A nanobody against a Bacteroidales PIN domain protein

A lone cysteine, flanked on its helix by aspartate and glutamate side chains, marks a site on the target, a PIN domain-containing protein from Bacteroidales. The binder is a 119-residue nanobody. Every complex described here is a prediction, and each effect on binding is computed from the modelled interface rather than measured.

Target sequence: MKHYFVDTNVVIDMLADREGYADAACELFDAAGRGEVHLSICALSYSTIYYILRKYAGKENAISSLRDLTDYVSILPVDAEVIRKALYSEFSDYEDAIQHYAALQDASVEGIITRNIKDYEAVI

Starting nanobody: QVQLQESGGGLVQPGGSLRLSCAASGFTSSLRYMYWVRQAPEKGLEWVSTINYSGISTYYKDSVKGRFTVSRDNAKNTLYLQMNSLKPEDAAQYYCARLNIYSGSGWYRGQGTQVTVSS

In silico complex, binder last:
Amino acid sequence: MKHYFVDTNVVIDMLADREGYADAACELFDAAGRGEVHLSICALSYSTIYYILRKYAGKENAISSLRDLTDYVSILPVDAEVIRKALYSEFSDYEDAIQHYAALQDASVEGIITRNIKDYEAVI
Amino acid sequence: QVQLQESGGGLVQPGGSLRLSCAASGFTSSLRYMYWVRQAPEKGLEWVSTINYSGISTYYKDSVKGRFTVSRDNAKNTLYLQMNSLKPEDAAQYYCARLNIYSGSGWYRGQGTQVTVSS
């Protein structure tokens, strides 16, 4: 079974119905729920998703959505070393750097699923 | 083109029941989280309930837990809200919705259906 790390924005596309992306994001997470793919997400992504959802739908909905998400993904930690590697990296986007180094902690991760134009693709 | 159309509102006495319906078109609702939100005259939009795309997981605002039940019929592309033990505090315009933080408003919703609880 393939193991992919999922960019925070792909999760938001599913939960917040991003036009042009939500169908593919939902299909990805449905496949994970069927056990056809293993998905991991950065622990820091939970904080980002909570902030966004709470702004629009309130705390109760945000927590409920994150509980539901936990049935579809494994959570990878963000420790001081991940943070430091990201800070001193050549990445232009700091959040992308954090996710990159969080994904590298698990050798079974075969790629990172991110948005590229309208289609998701695995990179690494 | 996405369309959401709510129905089933009305006037009930405290303790009464109503069943709201939402007809969805222009998208595959079985692949989407769906929501009920409401708005009372002096308040902003308030989240009420969430149902995930399969219909297995349902979530509720604490004040309606045990009284309201959200469900979906994916064959009919329809969302439901069964409201029991209605209170004056539940009186509002009710909307079925999709959460869309990219559009600026945060919610895609229909025109809504009015629920009035007489006291």

Numbering is sequential along each chain and follows no antibody scheme. Each trial mutates the parent sequence, meaning the best design so far, and is compared with it.

Trial 1 pairs L31Y in CDR1 with Y59F in CDR2. The predicted verdict is a large gain. The starting nanobody cannot be placed reliably on the target, but now its Y31 lies against target D23 and E27, and its F59 against target S64, S65 and D68. Each ring offers a broad face to a helix, although this trial cannot divide the credit. Both mutations are carried forward.

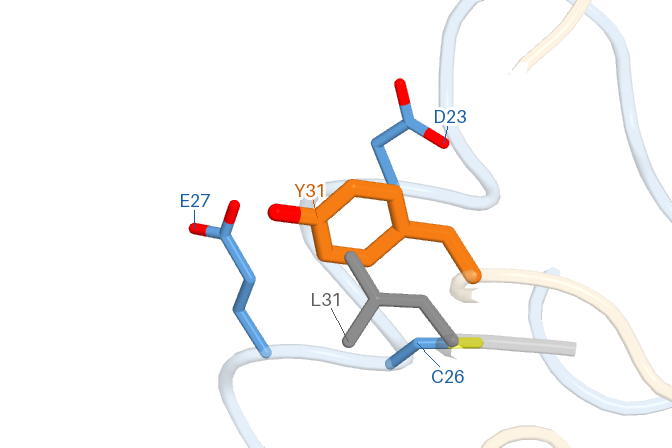
L31Y is shown with the old side chain in gray, the new one in orange, and target D23, C26 and E27 in blue. Here and below, any dashes link polar atoms that lie close in one sampled model; the discussion ignores those that don't recur across predictions.

With S29F in CDR1, the binder in trial 2 is predicted to hold the target more tightly. Neither the serine nor the phenylalanine makes a lasting contact with the target, so the contacts leave the gain unexplained. F29 joins the parent sequence.

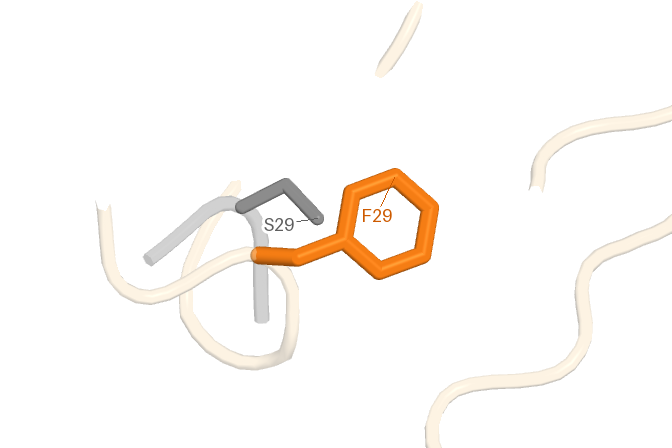
S29F is shown with no target residue close enough to draw.

With S105D installed in CDR3, trial 3 is expected to give a roughly equivalent binder. Serine and aspartate both only graze target Y56, so the added charge probably has little to act on. The parent sequence keeps S105.

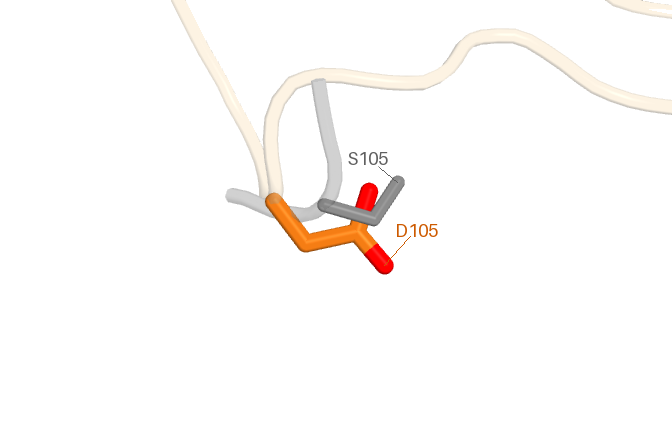
S105D appears without any target residue in drawing range.

In trial 4, the N100R variant's predicted affinity decreases. This CDR3 asparagine hardly reaches target D17, whereas arginine rests against it and forms a salt bridge with target E19. These contacts do not explain the loss, though the cost of desolvating and ordering a long side chain may outweigh them. N100 stays.

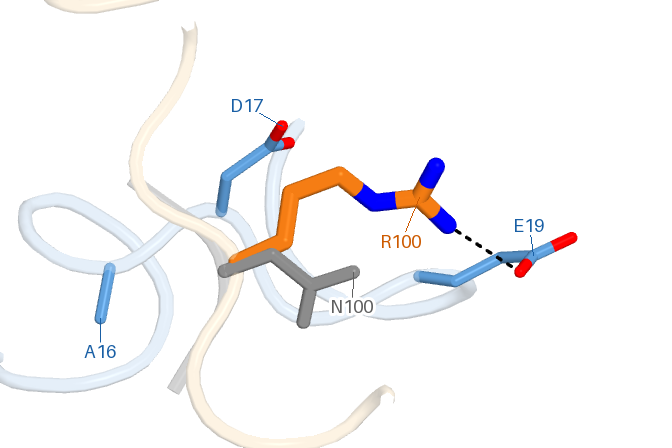
N100R is shown beside target A16, D17 and E19.

Trial 5 changes the binder by F59Q, and a severe impairment of modelled binding follows. Glutamine hydrogen-bonds to target S64 and still touches D68, but gives up S65. Binder K61 and L99 gain contacts, while Y31 loses target C26 and E27 and framework W47 loses target A57. A flexible amide seems a poor substitute for a flat, nonpolar ring on this helix. F59 is retained.

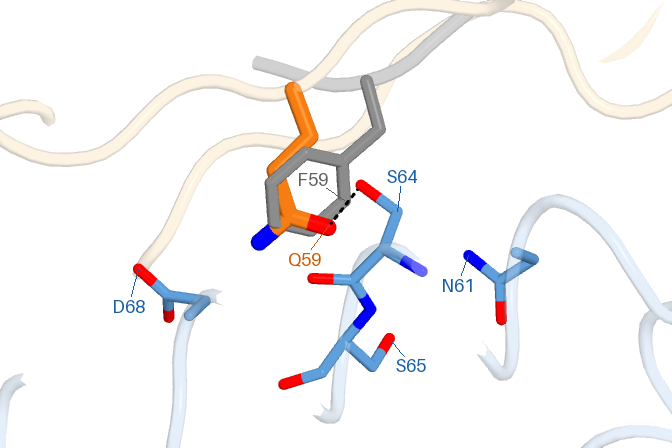
F59Q is shown with target N61, S64, S65 and D68.

Trial 6 combines Y31D and F59Y. The computed verdict is a large loss. Where the parent sequence sets two rings against the target, this variant has no dependable placement. Aspartate plausibly repels target D23 and E27, but this trial alone cannot apportion the blame. Neither mutation is kept.

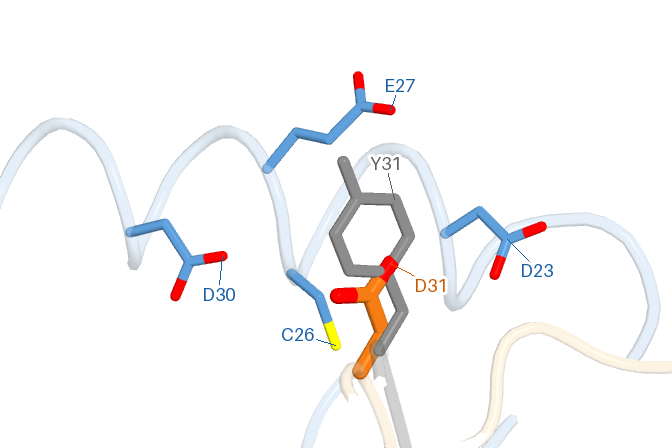
Y31D is shown near target D23, C26, E27 and D30.

With F59Y alone, in trial 7, the binder is predicted to bind far less tightly. Tyrosine gains a hydrogen bond to target D68 but loses S65, and binder W47 and L99 part from target A57 and Y56, respectively. As with glutamine, satisfying a polar group may shift the binder at the expense of packing. The mutation is dropped. This variant does still dock, which suggests that Y31D does additional harm in trial 6.

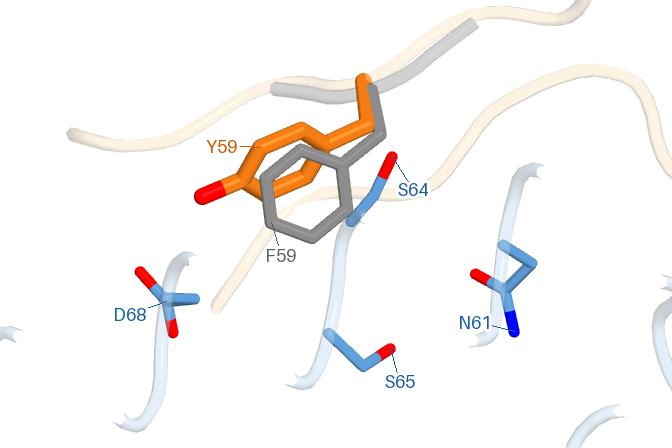
F59Y is shown against target N61, S64, S65 and D68.

With Y33R installed in CDR1, trial 8 is expected to yield a far inferior binder. Tyrosine covers target M14 and L15 and hydrogen-bonds to D68. Arginine leaves the hydrophobic pair for hydrogen bonds to target S64 and S65 and a salt bridge with D68, while binder Y35, W47 and Y53 lose contacts. The new polar bonds apparently cannot repay the lost nonpolar packing, and Y33 stays.

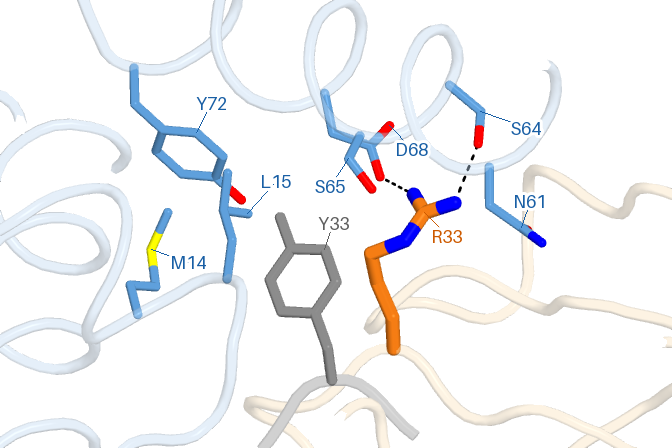
Y33R is shown among target M14, L15, S64, S65 and D68.

In trial 9, the I101W variant's computed affinity falls steeply. The CDR3 isoleucine fits among target A16, I52 and Y56. Tryptophan keeps the first two and reaches target I12 and R18, but loses Y56. Contacts also rearrange elsewhere, with binder W47 leaving target A57 and binder F59 leaving target S65. The indole is probably too bulky to fit without moving the whole binder, and I101 is retained.

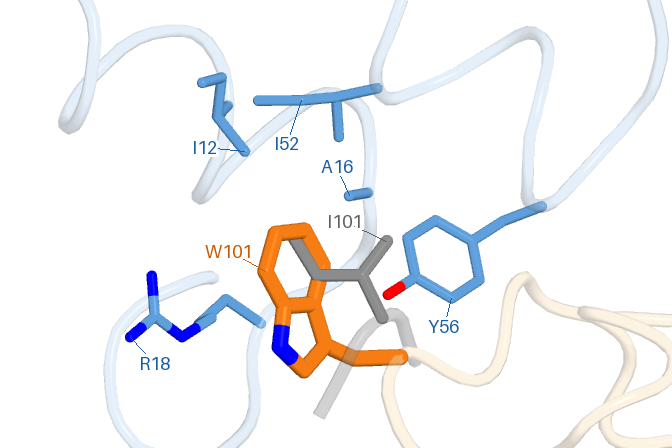
I101W is shown with target I12, A16, R18, I52 and Y56.

Trial 10 changes CDR1 by R32Y, and the predicted result is a major impairment. Arginine forms salt bridges with target D17 and D23 and touches A22. Tyrosine lies against D17 and A22 but has no charge to pair with the acids, which is the likely cause of the loss. R32 remains.

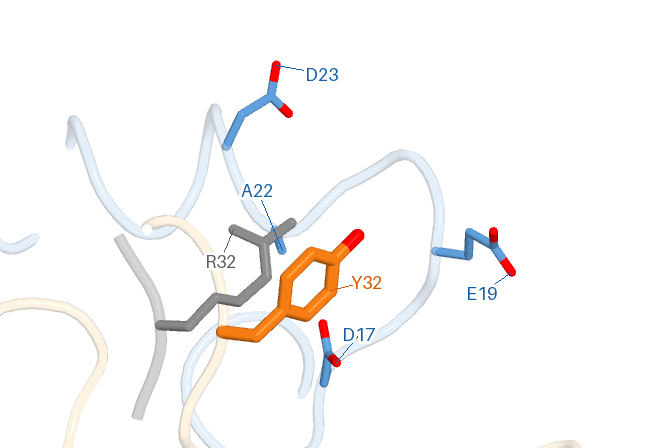
R32Y is shown beside target D17, E19, A22 and D23.

Trial 11 tests Y31R. The modelled verdict is roughly neutral. Arginine keeps the contact with target D23 and exchanges the ring's packing against C26 and E27 for salt bridges with E27 and D30. Binder Y53 gains contacts, while Y33 loses its hydrogen bond to target D68. These trades seem to cancel, and the parent sequence keeps Y31.

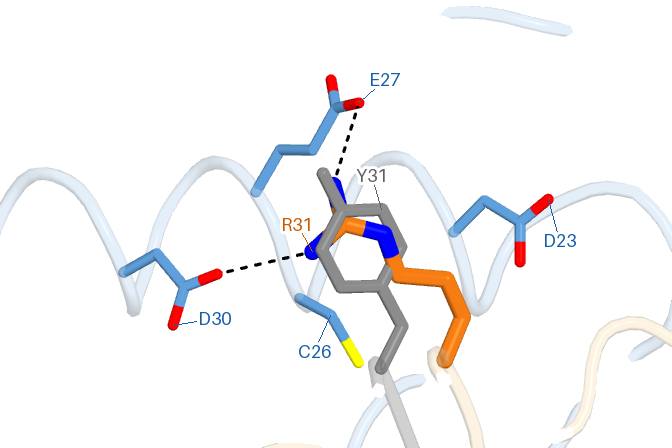
Y31R is shown with target D23, C26, E27 and D30.

With W107F in CDR3, the binder in trial 12 is predicted to bind less tightly. Both rings rest on target A57, so no lost partner accounts for the difference. The smaller ring may simply bury less surface. W107 stays.

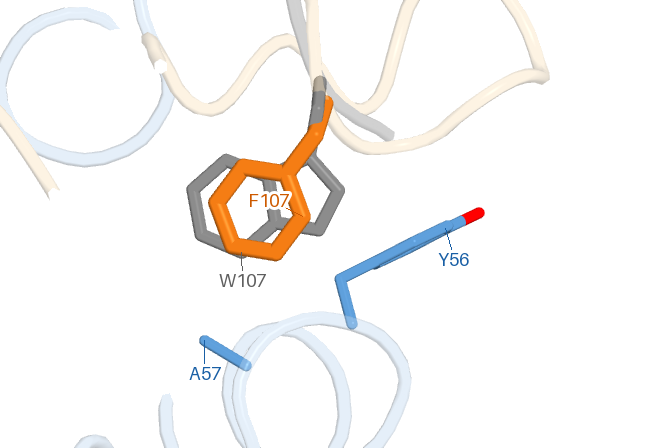
W107F is shown next to target Y56 and A57.

With Y102L installed in CDR3, trial 13 is expected to give a much poorer binder. Tyrosine lies against target R18, whereas the leucine variant finds no convincing binding orientation. An aromatic ring can stack on arginine and attract its positive charge, and leucine's inability to do so may explain the result. Y102 is kept.

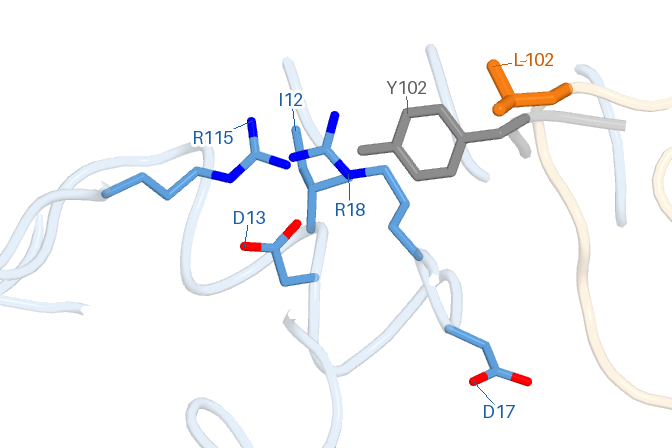
Y102L is shown among target I12, D13, D17, R18 and R115.

In trial 14, the Y33F variant's predicted affinity decreases. Phenylalanine still covers target M14 and L15, which may be why it fares better than arginine. The hydrogen bond to target D68 disappears, as does the contact between binder L99 and target A16. The hydroxyl appears useful, although trial 11 loses the same bond at no net cost. Y33 remains.

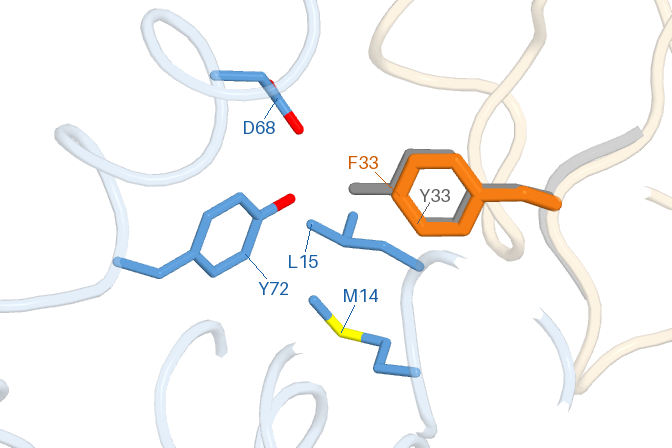
Y33F is shown with target M14, L15, D68 and Y72.

Trial 15 changes the binder by Y31P, and modelled binding is impaired. Proline still meets target D23 and C26 but falls short of E27. Its compact ring seems to supply only part of the tyrosine's coverage, and the mutation is discarded.

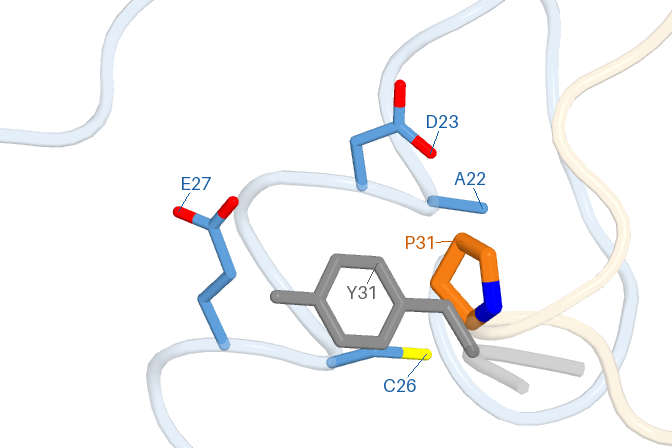
Y31P is shown near target A22, D23, C26 and E27.

Trial 16 tests Y31M. The predicted verdict is a large loss. The tyrosine's contacts with target D23, C26 and E27 give way to a complex too uncertain to interpret. Methionine has neither the rigid ring of tyrosine or proline nor the complementary charge of arginine, so it may have little hold on this acidic helix. Y31 stays.

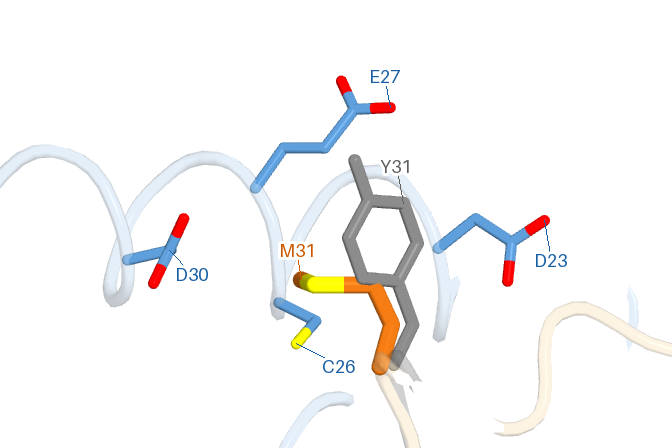
Y31M is laid onto the earlier design's pose, beside target D23, C26, E27 and D30.

With N52H in CDR2, the binder in trial 17 is predicted to bind more tightly. Histidine, like asparagine, only brushes target D68 and Y72, so the benefit is probably indirect. The neighbouring binder Y53 now touches target M14 and hydrogen-bonds to the backbone of C26, and binder T28 meets target D23. Binder Y33 and Y35 lose their hydrogen bonds to target D68 and the L15 backbone. H52 is carried forward.

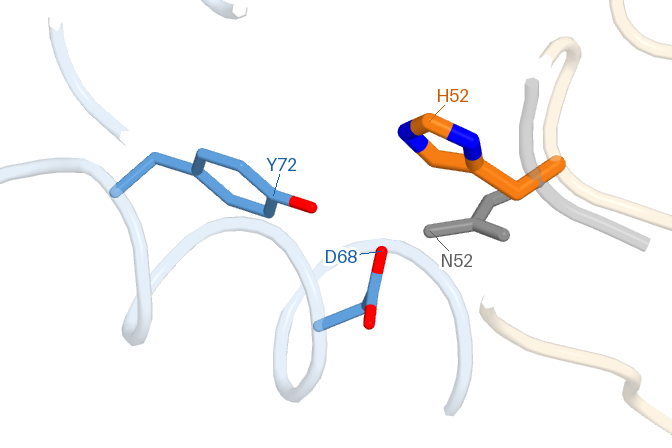
N52H is shown with target D68 and Y72.

The best design overall carries S29F, L31Y, N52H and Y59F. It ranks far above the start, and its interface is predicted with confidence.

Final nanobody: QVQLQESGGGLVQPGGSLRLSCAASGFTFSYRYMYWVRQAPEKGLEWVSTIHYSGISTFYKDSVKGRFTVSRDNAKNTLYLQMNSLKPEDAAQYYCARLNIYSGSGWYRGQGTQVTVSS

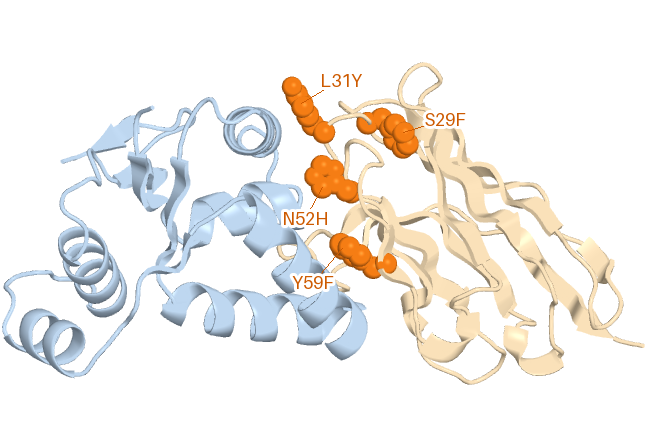
The final complex shows the target in pale blue and the binder in pale orange, with side chains that differ from the start as orange spheres.

Against this target, the predictions favor well-fitted rings and selectively placed positive charge. Binder position 59 does best with phenylalanine against target S64, S65 and D68, and position 33 with tyrosine over target M14 and L15. Position 31 takes tyrosine or, about equally, arginine on the acidic helix around target C26, where binder Y53 also rests. Binder R32 pairs with target D17, E19 and D23. In CDR3, the models prefer a compact hydrophobic I101 among target A16, I52 and Y56, an aromatic Y102 on target R18, and the full indole of W107 on target A57. They also favor binder F29 and H52, despite little or no direct contact.

The predictions argue against polar groups at binder position 59, methionine, proline and probably aspartate at 31, extra bulk at 101, and removal of the charge at 32 or the rings at 33 and 102. They also caution against taking a new salt bridge as a sign of progress, since arginine forms one at either 33 or 100 and lowers predicted affinity in both places.